User: The target is an SMI1/KNR4 family protein from Gammaproteobacteria.

Target sequence: MPQGIRVFAKEFLVENYDCSEYLSKYEGGYYDNEACLQLLLPISEVAIDTKHQHLVIGHAGSDGIEFCYRIHKPGVWVFYPIEFEFQMVAANIGQLIEGWCNGTIKV

Starting binder: QSAVERILEEFERKMREVMARQRSGEISRDEALDEAWEVGEEALRLLAENGANPAAALRPIASLVLLNQ

Computed backbone of the complex, before any changes:
């Protein structure tokens, strides 16, 4: 499938991905100044991966590792593209950011 | 009611219909994503045909989402 841009109702995205926190609180993304890393993407850069249909909301900095929501699954996940594996890492974005910043969440 | 307003209302109505069919099990998650993409493409086309900037008109109720391979 060619790359492109699609339009989804916010209501549809929230129902399928439970992403209301991201859409409402992180419109501009989240920049981790200590790591010099844009941990969460601005909403204008959000993507759906067409193979696994996960909603990509951020990057862990290297090796293409992604932060994401998964369709109809709770929590915030990491996708490891080399292993083709998902791991839930936090119940919500607030917990992801807290754990990332204090070192309890690592990729 | 302007043509743009009608297009946006129809977009929301169709999207809610897809969601309802998905909740009831009438369509799968893959089918719902495909249908939601079609609803969004129709809205973009109609808005452009009616002289609107589709991204600006849709911003309050929709998100633009990149599709990655």
């Amino acid at each position: 499938m060619p790359q492109g841009i699609r339009v989804f109702a916010k209501e549809f995205l929230v129902e399928n991905y439970d992403c209301s926190e991201y859409l409402s609180k992180y419109e501009g993304g989240y920049y981790d100044n200590e790591a010099c890393l844009q941990l969460l993407l601005p909403i204008s850069e959000v993507a759906i991966d067409t193979k696994h249909q996960h909603l990509v909301i951020g990057h862990a900095g290297s090796d293409g590792i992604e932060f994401c929501y998964r369709i109809h699954k709770p929590g915030v996940w990491v996708f490891y593209p080399i292993e083709f594996e998902f791991q839930m890492v936090a119940a919500n974005i607030g917990q992801l950011i807290e754990g990332w910043c204090n070192g309890t969440i690592k990729v | 009611q302007s043509a743009v307003e009608r297009i946006l209302e129809e977009f929301e109505r169709k999207m809610r219909e897809v969601m309802a069919r998905q909740r009831s099990g009438e369509i799968s998650r893959d089918e719902a994503l495909d249908e939601a993409w079609e609803v969004g493409e129709e809205a973009l086309r109609l808005l452009a045909e009616n002289g609107a900037n589709p991204a600006a008109a849709l911003r309050p109720i929709a998100s633009l989402v990149l599709l990655n391979q």

Expert: All structures and binding effects discussed here are computed predictions, not measurements.

User: With the binder's Val65 to Met, is binding tightened or loosened?

Expert: Greatly loosened, the prediction suggests. Val65 sits in the binder's strand, pairing its backbone with target Arg6 and packing against Phe8, Val46, Ala47 and Ile48. With Met, no reliable complex emerges. The longer, flexible side chain may fit this hydrophobic patch poorly.

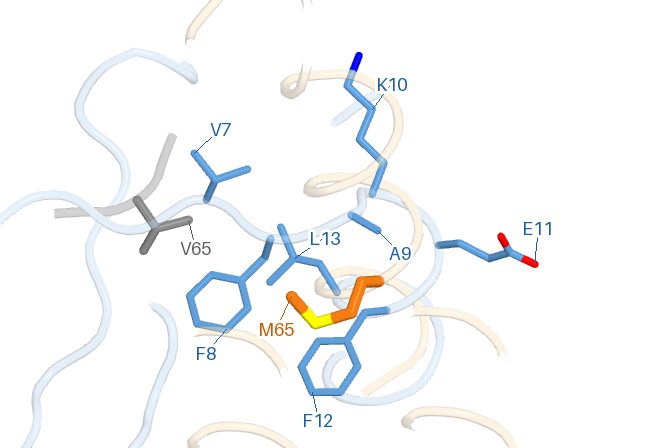
Val65 to Met is overlaid on the earlier pose, with the old side chain gray, the new one orange and target residues, including Val7, Phe8 and Leu13, blue. The close-ups each come from a single predicted structure, whose polar contacts are dashed; some don't hold up in repeat predictions, and the text doesn't count them.

User: What's the likely effect of Met19 to Tyr, in the first helix?

Expert: A large predicted loss in binding. Met19 rests against target Glu11, Phe12 and Glu15, whereas the Tyr variant has no dependable placement. A rigid ring probably cannot follow that surface as Met does.

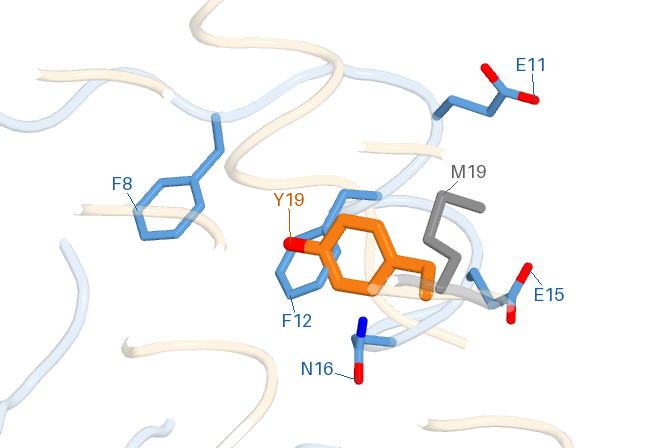
Met19 to Tyr is overlaid on the earlier pose near target Glu11, Phe12 and Glu15.

User: Suppose Ala36 to Tyr is introduced into the second helix. What happens to binding?

Expert: It is expected to weaken. Tyr touches target Phe8 and Phe12, as Ala does, but the binder shifts. Despite some new contacts elsewhere, binder Phe11 and Met15 both lose target Ala9, and Met15 also loses Phe12. The added bulk seems to dislodge the first helix's packing.

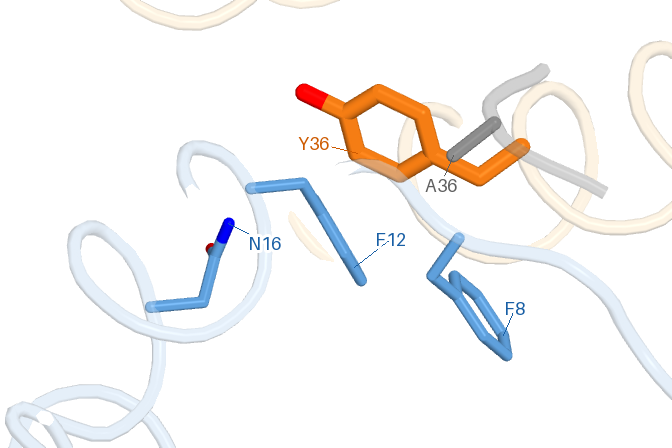
Ala36 to Tyr is shown with target Phe8, Phe12 and Asn16.

User: With Trp37 to Glu, next door, is binding tightened or loosened?

Expert: Tightened, by the look of the prediction. Trp lies against target Arg6 and Phe8, while Glu forms a salt bridge with Arg6, so complementing that positive charge plausibly helps. The binder also shifts, and its Arg23 replaces its Arg16 as the partner of target Glu11. This variant becomes the baseline.

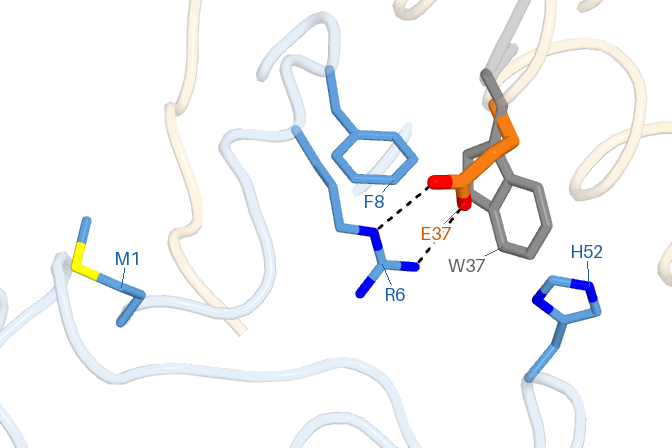
Trp37 to Glu is shown with target Arg6 and Phe8.

User: What's the likely effect of Leu44 to Met together with Val65 to Leu?

Expert: A predicted gain, and both mutations join the baseline. In the second helix, Leu44 touches target Ile5 and Val7, while Met reaches Met1 and Val7. In the shifted Glu37 complex, binder Val65 pairs with target Phe8 and meets Lys10, Leu13, Leu23 and Ile43. The pose now moves again: Leu65 pairs with Arg6 and nestles among Phe8, Leu13, Ile43, Val46 and Ile48. Leu may fill that hydrophobic pocket well, though neither mutation is tested alone.

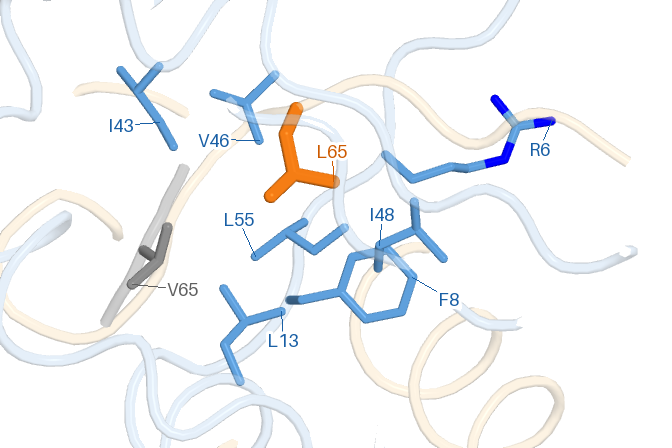
Val65 to Leu is shown among target Phe8, Leu13, Ile43, Val46 and Ile48, with the old binder overlaid on the new pose.

User: Suppose Glu37 to Asn and Leu67 to Glu go in together. What happens?

Expert: Modelled binding weakens sharply, leaving no trustworthy pose. Neutral Asn cannot keep Glu37's salt bridge to target Arg6. In the strand, Glu puts a charge where Leu67 covers target Arg6, Phe8, Ile48 and Thr50. Either change could be responsible.

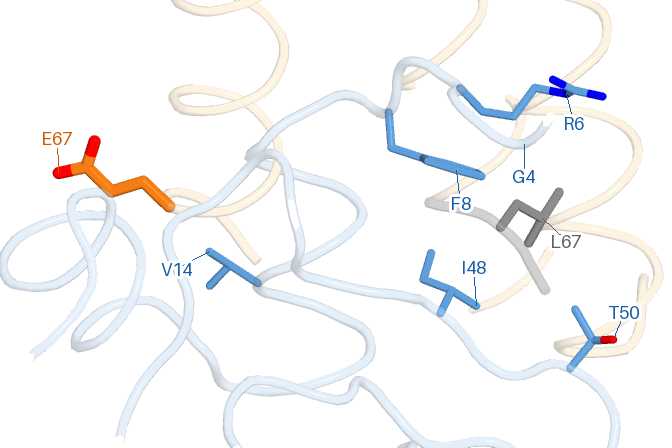
Leu67 to Glu is overlaid on the earlier pose near target Arg6, Phe8, Ile48 and Thr50.

User: With Phe11 to Met and Arg59 to Tyr, is binding tightened or loosened?

Expert: Much looser in the prediction, with no clear docking. In the baseline, Phe11 in the first helix touches target Ala9, and Arg59 in the third makes a backbone hydrogen bond to target Lys10. These modest contacts don't explain so large a loss.

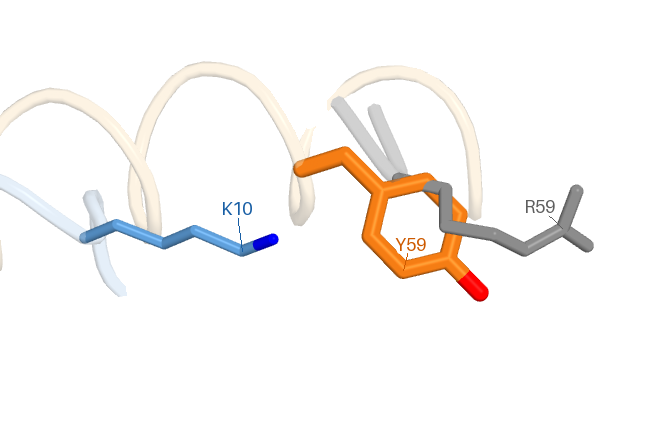
Arg59 to Tyr is overlaid on the earlier pose near target Lys10.

User: What's the likely effect of Met19 to Arg?

Expert: A steep loss in computed binding, and the complex becomes uncertain. Target Glu11 and Glu15 might seem to invite a positive charge, but Met19 also lies against target Phe12. Since Tyr fares badly too, the site appears to prefer a flexible, nonpolar side chain.

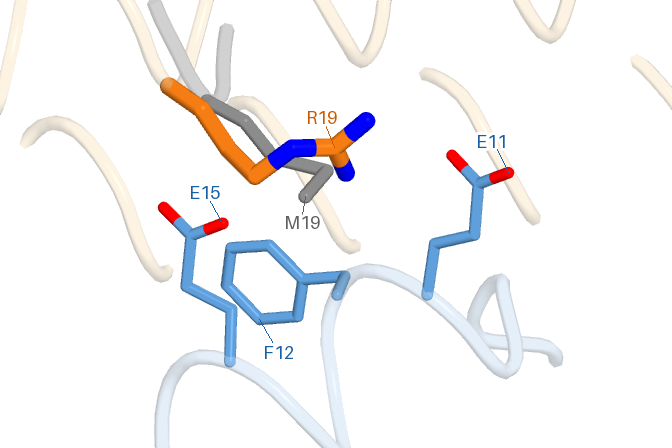
Met19 to Arg is overlaid on the earlier pose near target Glu11, Phe12 and Glu15.

User: Suppose the binder takes Glu37 to Asp. What happens to its binding?

Expert: It is predicted to weaken greatly, with no settled pose. Glu37 packs against target Arg6 and Phe8 as well as forming the salt bridge. Asp keeps the charge but is one carbon shorter, which suggests that reach matters too.

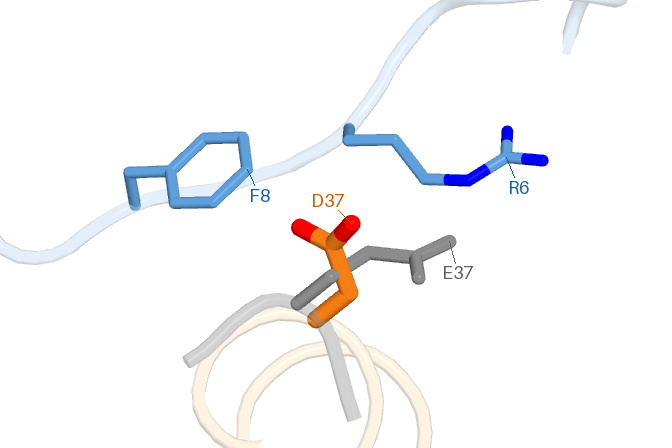
Glu37 to Asp is overlaid on the earlier pose near target Arg6 and Phe8.

User: With Gln22 to Arg, in the first helix, is binding tightened or loosened?

Expert: Loosened considerably, as modelled. Gln22 hydrogen-bonds to target Asn16, and the Arg variant cannot be placed reliably. A longer, charged side chain may be a poor substitute in a pairing of two neutral amides.

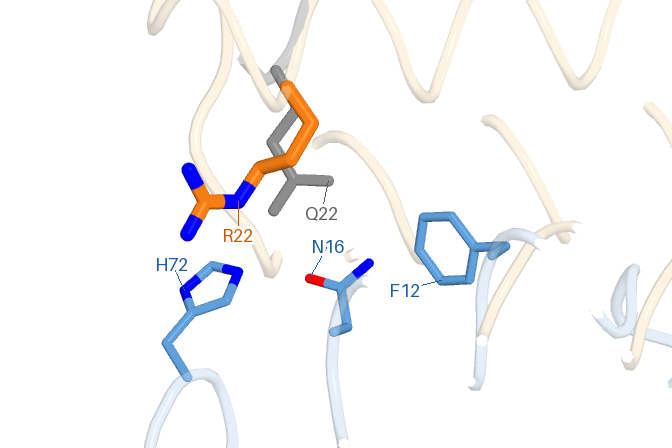
Gln22 to Arg is overlaid on the earlier pose near target Phe12, Asn16 and His72.

User: What's the likely effect of Ala36 to Leu plus Asn68 to Thr?

Expert: A large expected loss, without a convincing complex. Ala36 sits against target Phe8 and Phe12, while Asn68 ends the strand with backbone bonds to target Ile48 and Thr50. Crowding at 36 would agree with the Tyr result there, but the two mutations' effects cannot be separated.

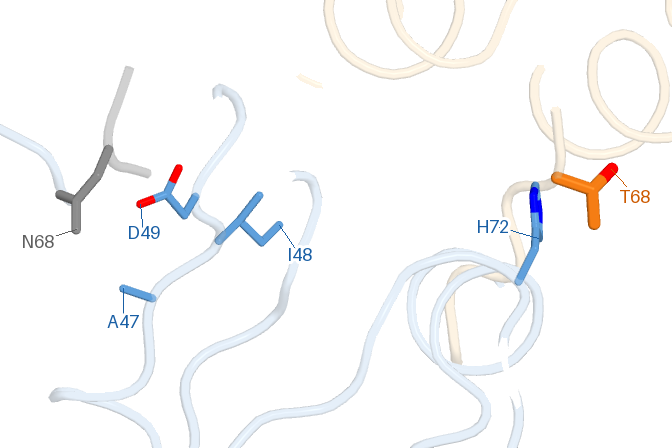
Asn68 to Thr is overlaid on the earlier pose near target Ala47, Ile48 and Asp49.

User: Suppose Ser63 to His is introduced into the strand. What happens?

Expert: Binding is predicted to weaken. His keeps Ser's backbone pairing with target Phe8 and its contact with Ile43, and adds Lys10, Leu13 and Leu23. However, binder Leu33 and Leu67 lose target Ile48, and binder Asn68 loses a hydrogen bond to Thr50. The extra local packing may come at the cost of fit elsewhere.

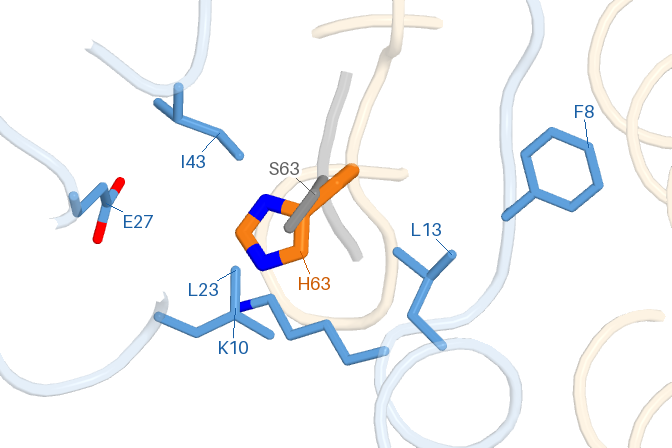
Ser63 to His is shown with target Phe8, Lys10, Leu13, Leu23 and Ile43.

User: With Glu37 to Phe, is binding tightened or loosened?

Expert: Severely loosened, by the computation, and the binding mode is unresolved. Phe cannot form Glu37's salt bridge with target Arg6. Trp also trails Glu in an earlier background, so an aromatic ring seems less suitable here than an acid of sufficient length.

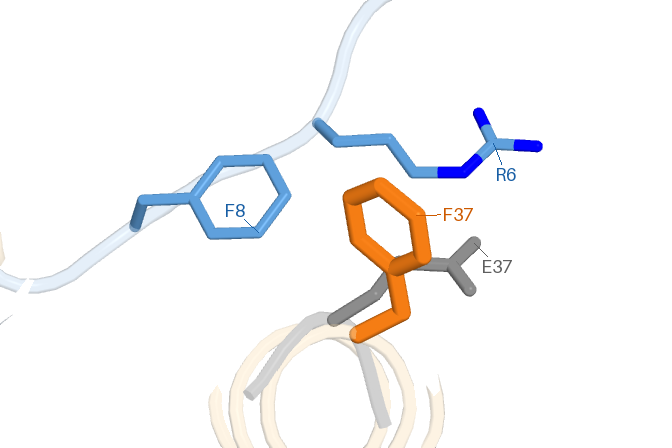
Glu37 to Phe is overlaid on the earlier pose near target Arg6 and Phe8.

User: What's the likely effect of Gln22 to Leu?

Expert: A major drop in predicted binding, with no credible pose. Leu is near Gln in size, but its side chain cannot hydrogen-bond to target Asn16. Together with the Arg result, this points to a preference for a neutral, polar group.

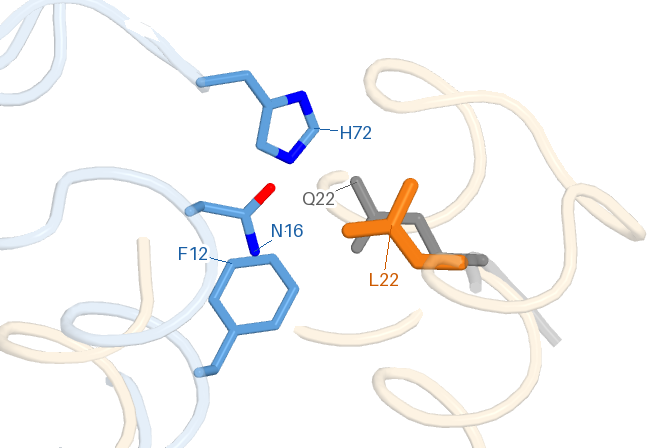
Gln22 to Leu is overlaid on the earlier pose near target Phe12, Asn16 and His72.

User: Suppose Gln69 to Pro is made at the binder's C-terminus. What happens?

Expert: Modelled binding falls steeply, and the placement becomes doubtful. Gln69 only grazes target Thr50, so its contacts don't account for this. Pro might distort the backbone of neighbouring binder Asn68, which pairs with the target, but that is conjecture.

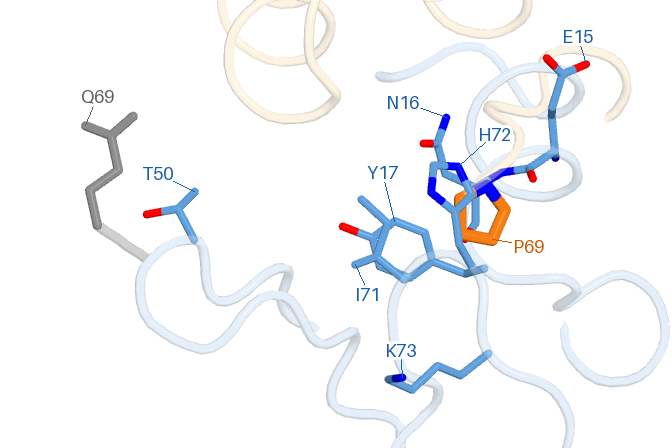
Gln69 to Pro is overlaid on the earlier pose with target Thr50, Ile71 and His72.

User: With Arg23 to Gly and Glu41 to Leu, is binding tightened or loosened?

Expert: Far looser, the prediction indicates, with no well-defined complex. Both mutations remove a salt bridge: Arg23's from the first helix to target Glu15, and Glu41's from the second to target Arg6. Gly can also destabilize a helix. Each mutation's share of the loss is unknown.

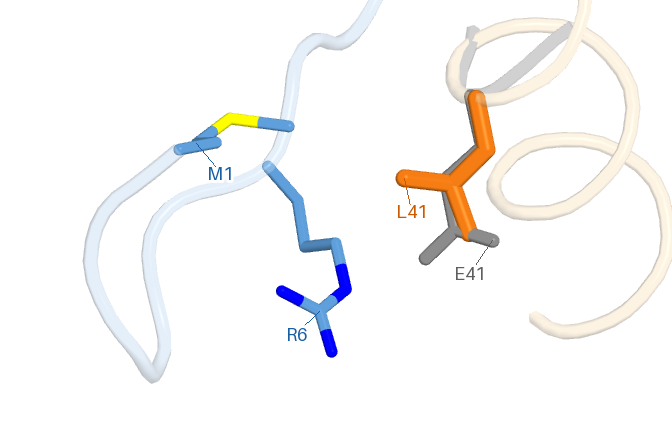
Glu41 to Leu is overlaid on the earlier pose near target Met1 and Arg6.

User: What's the likely effect of Arg23 to Lys with Gly40 to Ile?

Expert: A heavy computed loss, leaving the pose uncertain. Lys keeps the charge but may not reproduce Arg23's geometry against target Glu15. Gly40, in the second helix, just brushes target Val7, and there may be no room for a branched side chain. Neither explanation is tested separately.

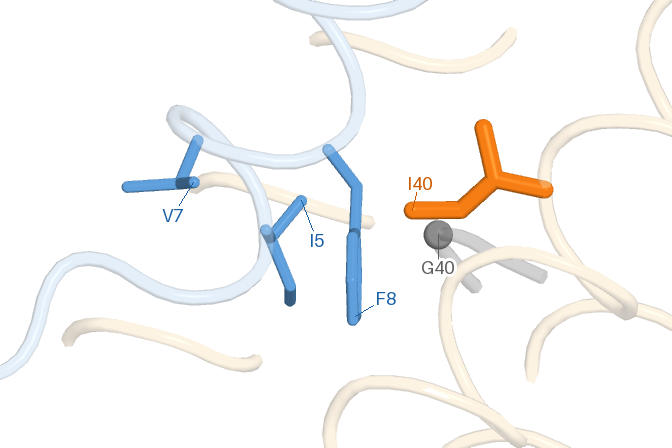
Gly40 to Ile is shown with target Ile5, Val7 and Phe8.

User: Suppose Arg29 to Phe is introduced into the second helix. What happens?

Expert: Binding is expected to improve, and this becomes the baseline. Arg29 hydrogen-bonds to target Gln53 and touches Ile71. Phe gives up that bond but lies against Asn16, Gln53 and Ile71, while binder Ala32 gains contact with target Phe12. A flat ring seems to cover this edge of the site better than a flexible, charged chain.

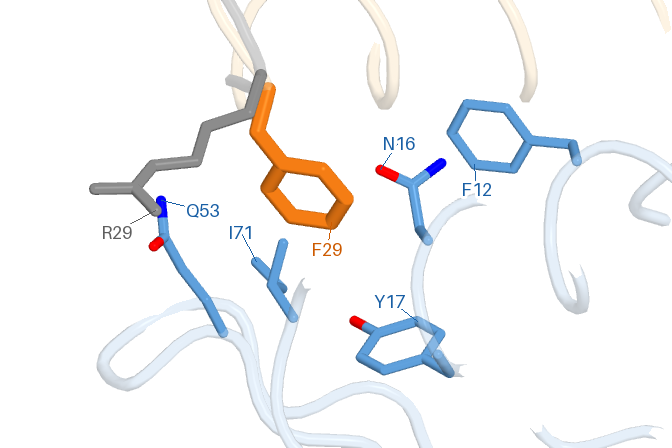
Arg29 to Phe is shown with target Phe12, Asn16, Gln53 and Ile71.

User: With Met44 to Gly, is binding tightened or loosened?

Expert: Seemingly neither, as predicted, so the baseline keeps Met. Gly loses Met44's contact with target Val7, but binder Leu58 now touches Val7 and may compensate. This hints that Leu65 matters more in the earlier paired gain, without proving it.

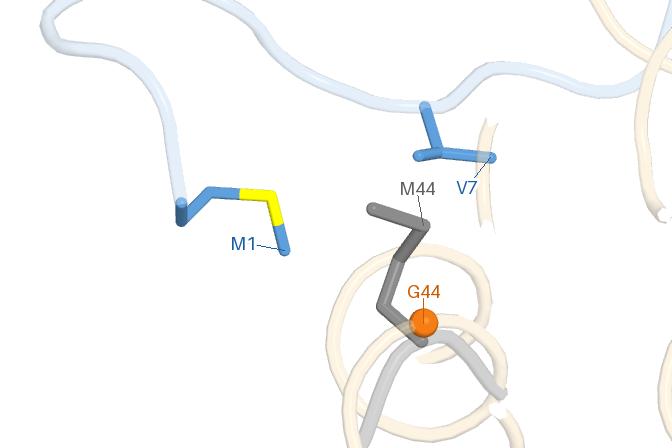
Met44 to Gly is shown with target Met1 and Val7.

User: Which design comes out best overall?

Expert: The one combining Arg29 to Phe, Trp37 to Glu, Leu44 to Met and Val65 to Leu. Its predicted binding is far better than the starting binder's, and its interface is modelled with confidence.

Its sequence: QSAVERILEEFERKMREVMARQRSGEISFDEALDEAEEVGEEAMRLLAENGANPAAALRPIASLLLLNQ

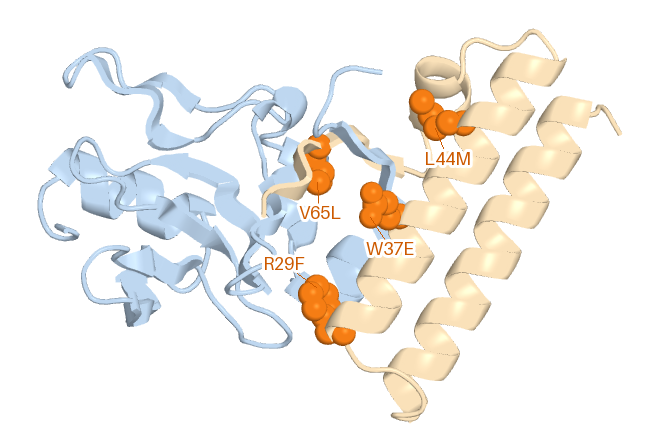
The whole final complex is shown with the target pale blue, the binder pale orange and the side chains that differ from the start as orange spheres.

User: What does this target want from a binder?

Expert: The predictions favor a strand at binder positions 63 to 68 whose backbone pairs with target Gly4, Arg6 and Phe8 on one side and Val46, Ile48 and Thr50 on the other. Leucines at 64 to 67 supply hydrophobic packing, and small Ser is preferred to His at 63.

On the binder's helices, they favor a close nonpolar fit over target Phe8 and Phe12, made by Met15, Met19, Leu33 and a small Ala36, with aromatic Phe29 against target Ile71. Polar partners surround this core: binder Glu37 and Glu41 for target Arg6, binder Arg16 and Arg23 for target Glu11 and Glu15, and binder Gln22 for target Asn16. Binder position 44 appears tolerant.

They disfavor bulk at binder position 36, Tyr or Arg at 19, Arg or Leu at 22, a shorter acid or a ring at 37, Met at 65 and Pro at 69. Matching a charge or adding contacts seems to help only when the side chain's length and shape also suit the site.